User: The target is a DUF6673 domain-containing protein from Lachnospiraceae.

Target sequence: MVIHGICLDFALYNADKDTKEKYFRELEKMQHLLKNVPHGNEQEKNKYLCDSIKQMFDSIFGEGAGVEVCGEENDLLLHMDAYEQLVNEQIRQQEQYNGIMERLGSMRKRK

Starting nanobody sequence: DVQLQASGGGSVQAGGSLRLSCVASQNLDNFLILGWYRQVPGSQRERVALIISDFASYAGSVEGRFTISRDNAKNSIYLQMNNLKPEDSAVYYCRALGRGQYWGQGTQVTVSS

Backbone model:
Amino acid sequence: MVIHGICLDFALYNADKDTKEKYFRELEKMQHLLKNVPHGNEQEKNKYLCDSIKQMFDSIFGEGAGVEVCGEENDLLLHMDAYEQLVNEQIRQQEQYNGIMERLGSMRKRK
Amino acid sequence: DVQLQASGGGSVQAGGSLRLSCVASQNLDNFLILGWYRQVPGSQRERVALIISDFASYAGSVEGRFTISRDNAKNSIYLQMNNLKPEDSAVYYCRALGRGQYWGQGTQVTVSS
Repeated sequence: MVIHGICLDFALYNADKDTKEKYFRELEKMQHLLKNVPHGNEQEKNKYLCDSIKQMFDSIFGEGAGVEVCGEENDLLLHMDAYEQLVNEQIRQQEQYNGIMERLGSMRKRK
Repeated sequence: DVQLQASGGGSVQAGGSLRLSCVASQNLDNFLILGWYRQVPGSQRERVALIISDFASYAGSVEGRFTISRDNAKNSIYLQMNNLKPEDSAVYYCRALGRGQYWGQGTQVTVSS
């Protein structure tokens, strides 16, 4: 897939499972992110959210991936867009996988 | 299971205002990104506005006219739509992104010229 011009190897439903495990582990961490936002000014909250999104990309795709995709600055809107694109692709791959499984199940029932 | 209930759509004249509401069955902090999308017949849903914590992002076509907001005490997000144009006519859907995605049922907005 491509996010902000950066090519990322994001295949969740293959035999390797490594990327899938990293992704869902990081997605679980993100579910708790808003509960742990520091008590501080807007700039501190913004940095925390940006750093957390960069860290998610680094964990999945390797060190430096977050900066490549989201830049070095605390542009939260850019980070939000990157995160949304990643989650949308996971959902797309899951729907594609589920659709294949349904068709295979249907074909077996016909016979 | 997560349920999202959208409301507040209707018919208005161009230049008018509407306020959409979306009530979640869970605390909003269970979802990293909340948002509003819209769809006209024959097209894909397009992003209108996103919110993470207190930070909002908008599609260029609505920036300066629309405002997304949240109220955690009411488990609700809102879309204030001002200076509405006929091209804003669509079904508007709220969305919550957490471990999965959840969609509201949609609310129709119709803007007459």

Advisor: All structures and outcomes here are computed predictions, untested by experiment.

User: Numbering each chain sequentially, what does D54E+S57V in the binder's CDR2 do?

Advisor: D54 has no steady partner on the target, while S57 rests against target L77. The mutant ranks higher than the start and becomes the baseline. E54 forms a salt bridge with target K45, despite lying near the like charge of E42, and V57 touches target M80 as well as L77. A longer acid and a more hydrophobic side chain may both help, but their effects cannot be separated.

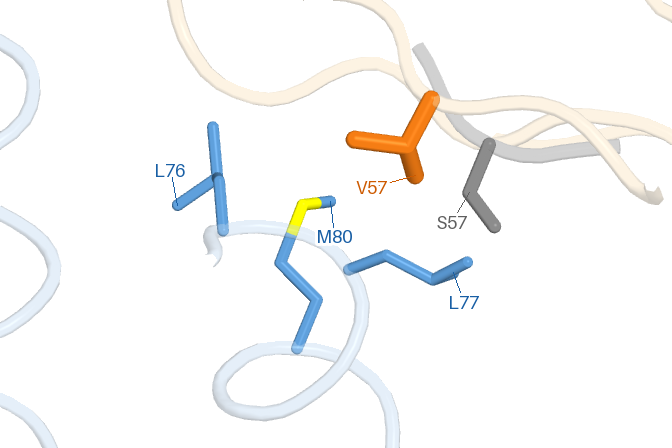
S57V beside target L76, L77 and M80, with the old side chain gray, the new one orange and target residues blue. Each close-up shows one of several predicted models, with close polar atoms joined by dashes; the text goes by what most predictions agree on, which may be fewer bonds.

User: What about L97Y in CDR3?

Advisor: L97 lies against target V87. With tyrosine there, the design ranks far lower, so leucine stays. The ring contacts target E84, V87 and N88 and hydrogen-bonds to N88, but binder R95 loses its salt bridge to E84. The added bulk probably disrupts a charge pair worth more than the new contacts.

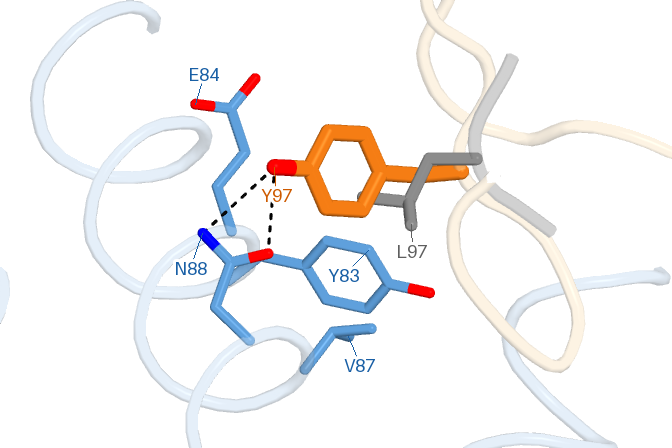
L97Y with target Y83, E84, V87 and N88.

User: How does I52V+L97D fare?

Advisor: I52 in CDR2 touches target L49 and M80, and L97 touches target V87. This pair ranks far lower than the baseline, and the binder cannot be placed with confidence. Trimming one hydrophobic side chain and swapping another for a charge plausibly weakens two patches, though either substitution could dominate.

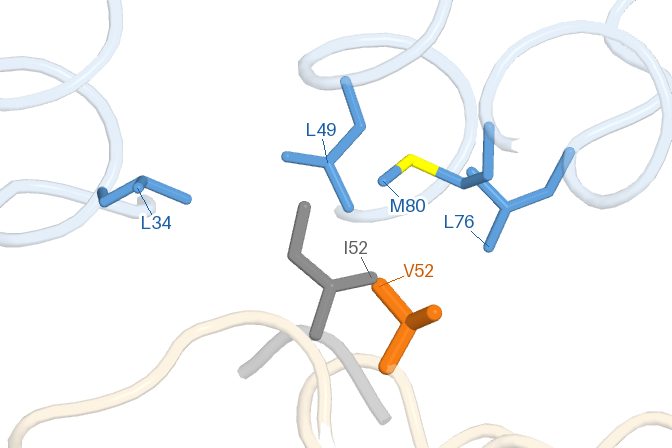
I52V with target L34, L49, L76 and M80.

User: And L32V+I33R in CDR1?

Advisor: Binder L32 sits among target M30, L33, L34 and Y83, while binder I33 meets target M80 and Y83. The mutant ranks far lower, again without a reliable pose. Valine may be too short, or arginine's charge may suit this largely nonpolar surface poorly.

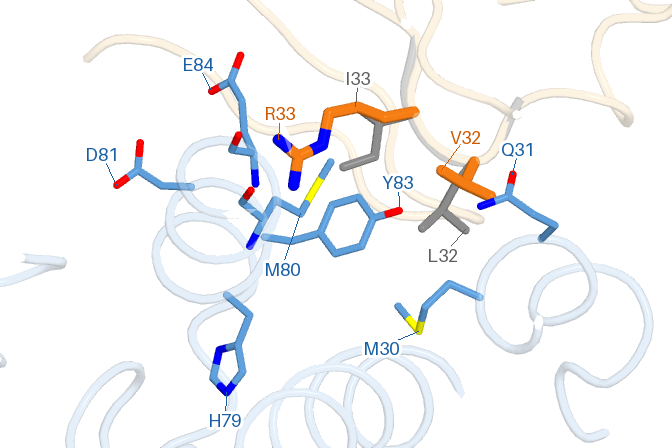
L32V+I33R laid onto the earlier design's pose, near target M30, Q31, M80 and Y83.

User: What happens with I52Y?

Advisor: Replacing the isoleucine that contacts target L49 and M80 gives a design that ranks far lower. Y52 keeps both partners and adds target L34 and Y83, but its neighbours rearrange: binder F55, for example, trades target E42 and N46 for V37. The ring may be too large or its hydroxyl too polar for this hydrophobic patch.

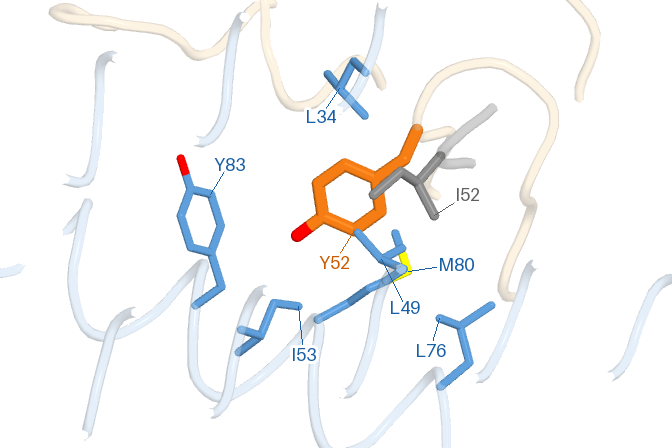
I52Y among target L34, L49, M80 and Y83.

User: And I52L?

Advisor: The starting point is again isoleucine against target L49 and M80. This mutant ranks far higher and is the new baseline. L52 contacts target L34, M80 and Y83, and the pose shifts, carrying binder L32 from target M30, L33 and L34 over to L27, Q31 and V87. Leucine has isoleucine's size but branches farther from the backbone, so shape probably lets the binder settle into a better fit.

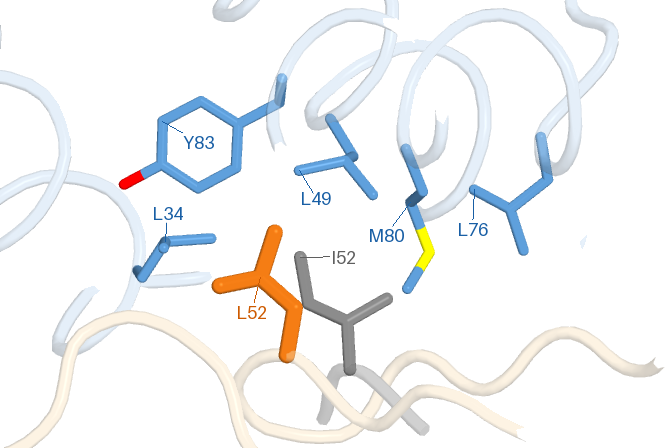
I52L among target L34, L49, M80 and Y83.

User: What does L52V+V57I do from there?

Advisor: L52 touches target L34, M80 and Y83, and V57 touches target L76, L77 and M80. The combination ranks lower and is dropped. V52 retains only M80, I57 loses M80, and a shift in pose takes binder L32 off its new partners. Valine likely lacks the reach needed at 52, although I57 may share the responsibility.

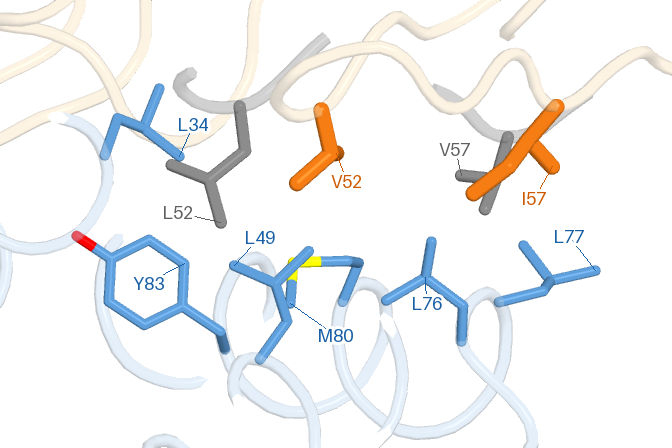
L52V+V57I with target L34, L76, L77, M80 and Y83.

User: How about E54I+V57F?

Advisor: E54 pairs with target K45, while V57 nestles against target L76, L77 and M80. The result ranks lower than the baseline. In a shifted pose, I54 meets target L34 and L49, and F57 meets target M80, Y83 and E84. The K45 salt bridge is gone, as is the hydrogen bond from binder Y37 to E84, and the new packing apparently fails to compensate.

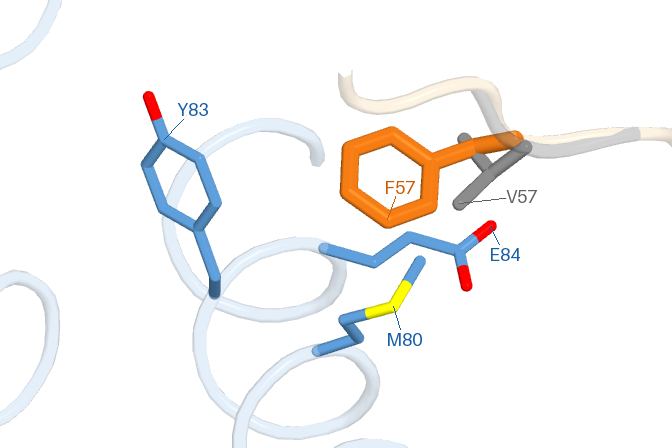
V57F near target M80, Y83 and E84, with the old binder laid onto the new pose.

User: What comes of A56L?

Advisor: A56 in CDR2 only grazes target L76 and M80. Leucine ranks lower here. It makes just a glancing contact with L76, so the extra bulk buys little directly. Elsewhere, binder L52 gains target L49 and binder E54 gains target V37, while binder L32 loses target V87. These mixed changes offer no clear explanation.

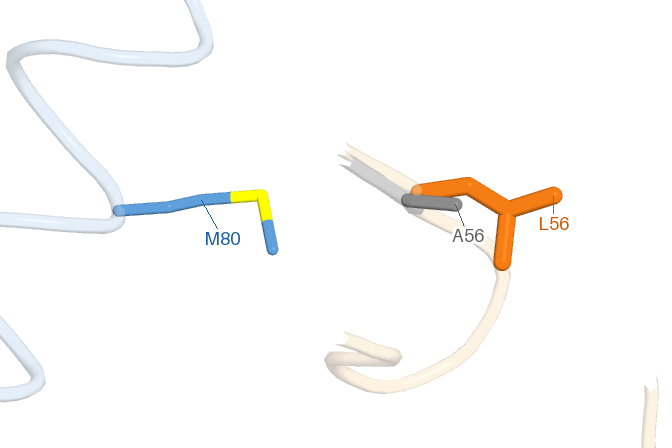
A56L beside target M80.

User: And S53L?

Advisor: S53 in CDR2 leans on target L34 and hydrogen-bonds to its backbone. The mutant ranks lower. L53 touches target L34 and V37 without that bond, and the pose moves, sending binder L32 from target L27, Q31 and V87 back to M30, L33 and Y83. That displacement may be the main cost.

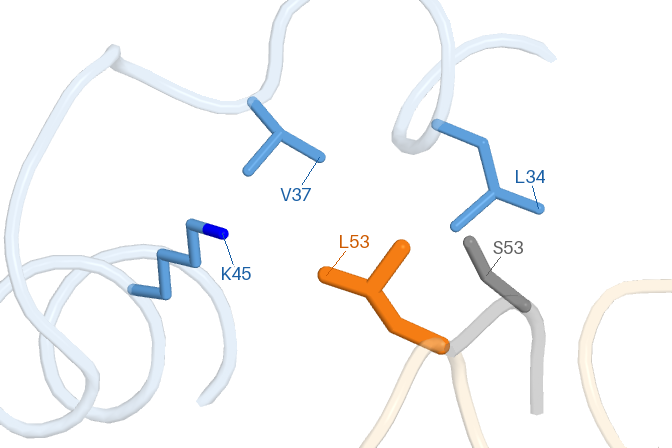
S53L with target L34, V37 and K45.

User: What is the effect of L52N?

Advisor: L52 is tucked against target L34, M80 and Y83. Asparagine in its place ranks far lower. It keeps L34 and M80 but loses Y83, and binder L97 comes off target V87. The two side chains branch similarly, which suggests that the penalty comes from putting a polar amide in hydrophobic surroundings.

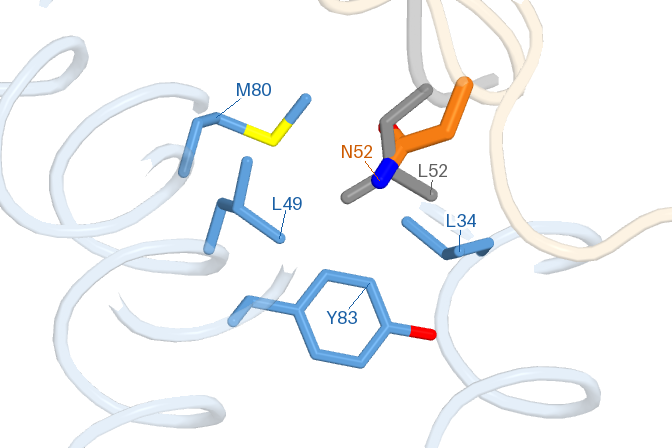
L52N among target L34, L49, M80 and Y83.

User: How does L50W+S53M compare?

Advisor: L50 in CDR2 contacts target E84, and S53 bonds to the backbone of target L34. Together the substitutions rank far lower. W50 spreads across target M80, D81 and E84, and M53 across target L34, V37 and L49. Binder R99 gains a salt bridge to target E28, but binder L32, R47 and L52 lose packing against target V87, D81 and Y83, respectively. The larger side chains may prop the surfaces apart.

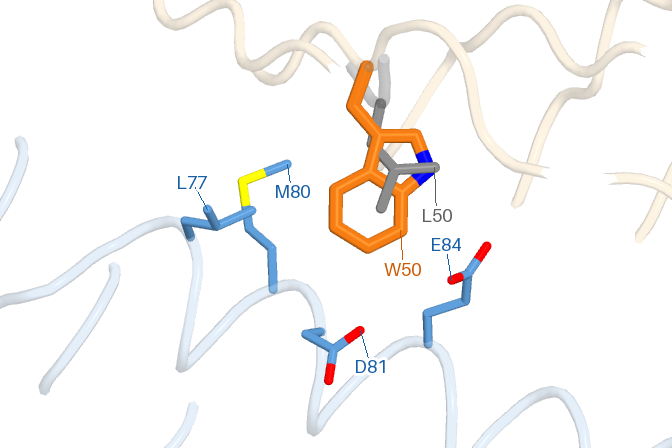
L50W with target L77, M80, D81 and E84.

User: What about L32Y?

Advisor: In the baseline, binder L32 touches target L27, Q31 and V87. Tyrosine ranks higher and is carried forward. It keeps those partners and adds a hydrogen bond, involving backbone, with target Y83. Binder D29 also reaches target K35, and binder E54 reaches target V37. This site seems to have room for a ring, which may seat CDR1 more snugly.

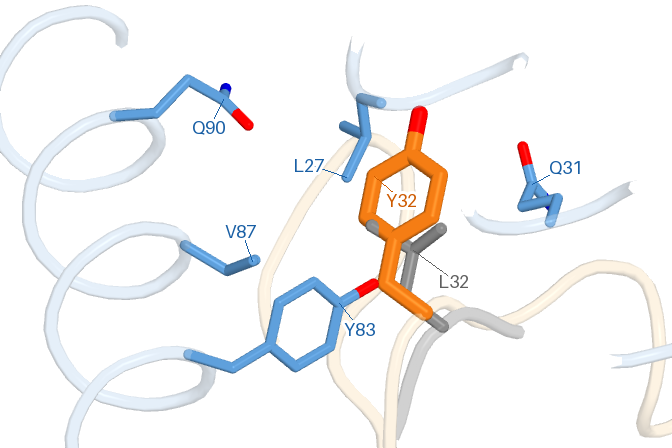
L32Y with target L27, Q31, Y83 and V87.

User: What does S53Y do on that baseline?

Advisor: S53 still contacts target L34 and bonds to its backbone. The mutant ranks about the same, so serine is retained. Y53 lies along target L34 and K35, while binder R99 gains target F24 and binder F55 loses target M80. The serine's hydrogen bond appears replaceable, and size alone cannot explain the S53L result.

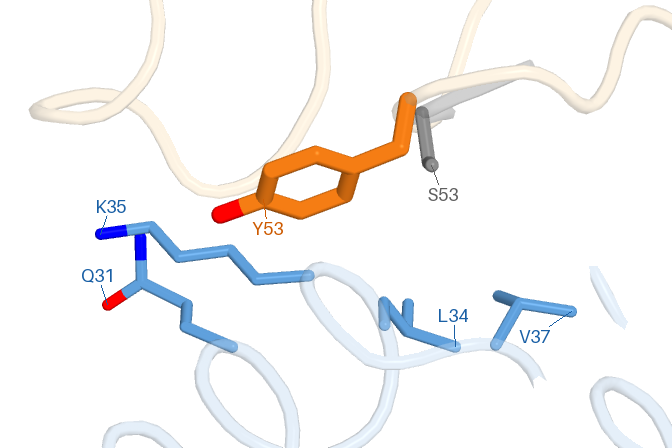
S53Y with target Q31, L34, K35 and V37.

User: And R99Y in CDR3?

Advisor: R99 has a backbone hydrogen bond with target Q94. The ranking is essentially unchanged, and the baseline keeps arginine. Y99 makes the same bond, and binder F31 gains a backbone hydrogen bond with target Q31. A contact through the backbone plausibly depends little on which side chain is attached.

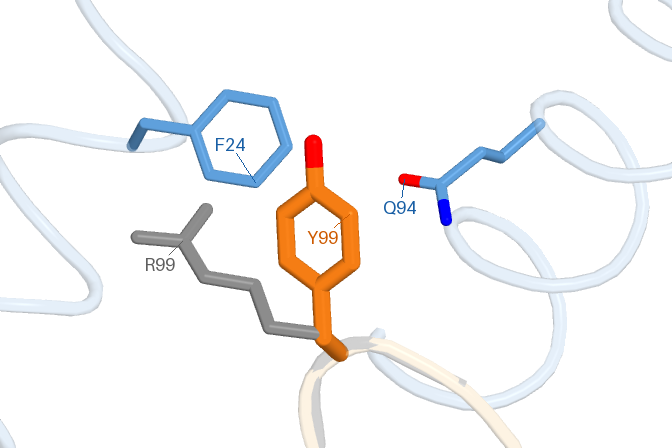
R99Y with target F24 and Q94.

User: How does L52H do?

Advisor: L52 has target L34, M80 and Y83 as its partners. The histidine mutant ranks lower. H52 touches the same residues, but binder Y32 loses target V87 and the bond with Y83, and binder F55 loses target M80. New hydrogen bonds to target Q31 and E95 elsewhere seem not to make up for this. A flat, polar ring probably fits the patch less well than leucine.

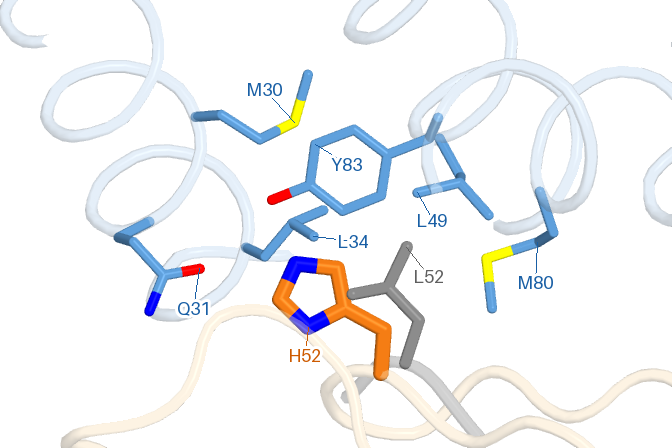
L52H among target L34, L49, M80 and Y83.

User: What about I51F+A56Y?

Advisor: Both CDR2 residues are marginal to the interface, with I51 brushing target M80 and A56 brushing target L76 and M80. This mutant ranks far lower. Each ring only skims M80, while binder D29 loses target K35 and binder Y32 loses target V87 and the Y83 bond. The bulk may distort CDR2 and unsettle CDR1 indirectly, though neither substitution can be singled out.

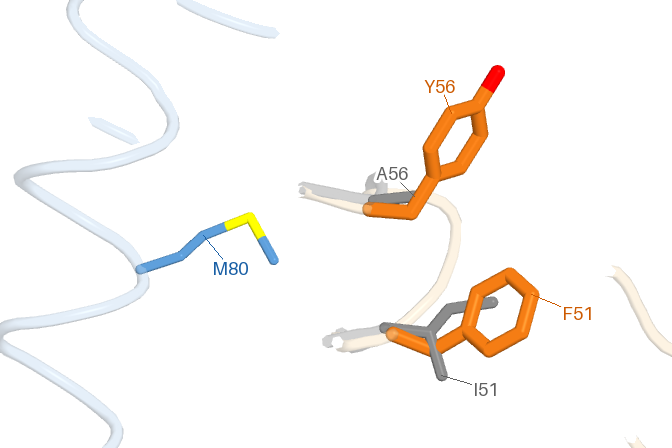
I51F+A56Y near target M80.

User: What happens with L97I?

Advisor: L97 now rests on target V87 and I91. Isoleucine ranks about level with it and is not adopted. I97 holds both contacts, while small gains and losses appear elsewhere. An aliphatic side chain of this size seems sufficient, with branching less important than at position 52.

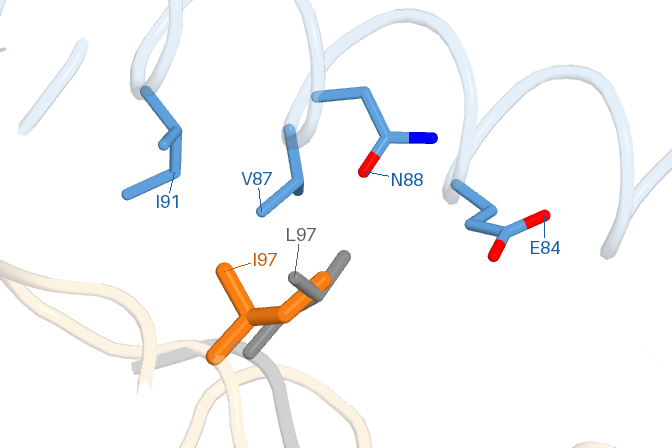
L97I with target E84, V87, N88 and I91.

User: And S53G?

Advisor: This removes the side chain that touches target L34 and bonds to its backbone. The mutant ranks roughly even with the baseline, which stays. G53 hardly reaches L34. Binder D29 gains a salt bridge to target K35 and binder L52 gains target L49, while binder Y32 and F55 lose target Q31 and M80, respectively. The serine's bond again looks dispensable, perhaps because nearby contacts adjust.

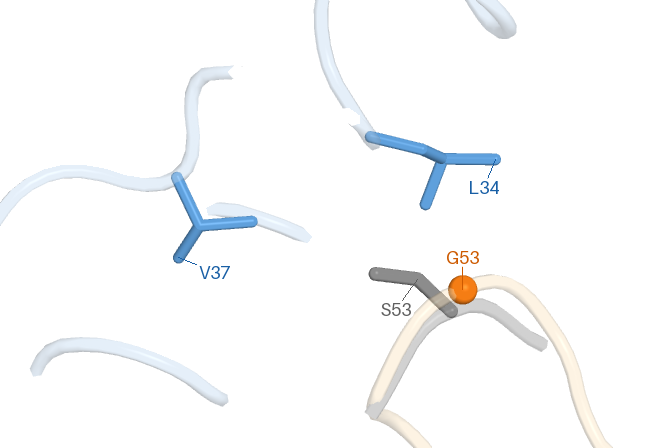
S53G beside target L34 and V37.

User: Which design is best overall?

Advisor: The one carrying L32Y+I52L+D54E+S57V, which ranks far higher than the start and has a confidently predicted interface.

Its sequence is: DVQLQASGGGSVQAGGSLRLSCVASQNLDNFYILGWYRQVPGSQRERVALILSEFAVYAGSVEGRFTISRDNAKNSIYLQMNNLKPEDSAVYYCRALGRGQYWGQGTQVTVSS

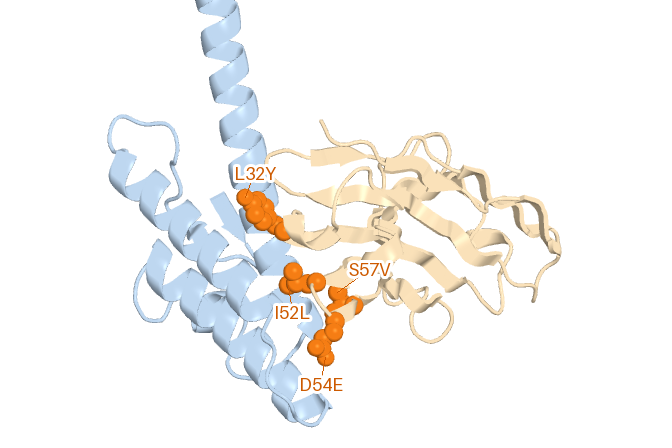
The final complex, with the target pale blue, the binder pale orange and side chains that differ from the start as orange spheres.

User: What does this target want from a binder?

Advisor: The predictions favor closely fitted hydrophobic side chains against the target's helices, flanked by charge pairs. The clearest preference is leucine at binder position 52, against target L34, M80 and Y83, where isoleucine, tyrosine, histidine and asparagine all do less well. Tyrosine is favored over leucine at binder position 32, facing target L27, Q31 and V87. Binder F55 and V57 extend the hydrophobic contact over target L49, L76, L77 and M80, and either leucine or isoleucine at 97 covers target V87 and I91.

Among the polar contacts, binder E54 pairs with target K45, although its benefit is seen only together with V57. Target E84 is held by binder Y37, R47 and R95, a network that looks worth preserving. Binder position 99 accepts tyrosine, and 53 accepts glycine or tyrosine, though leucine there ranks lower.

The predictions argue against polar or aromatic residues at 52, tyrosine at 97 and added bulk at 56. Large rings at 50, 51 and 57, and charges at 33 and 97, are also suspect, but appear only in paired substitutions. Above all, they favor side chains that leave their neighbours well seated, since several mutants touch more of the target at the substituted position and still rank lower.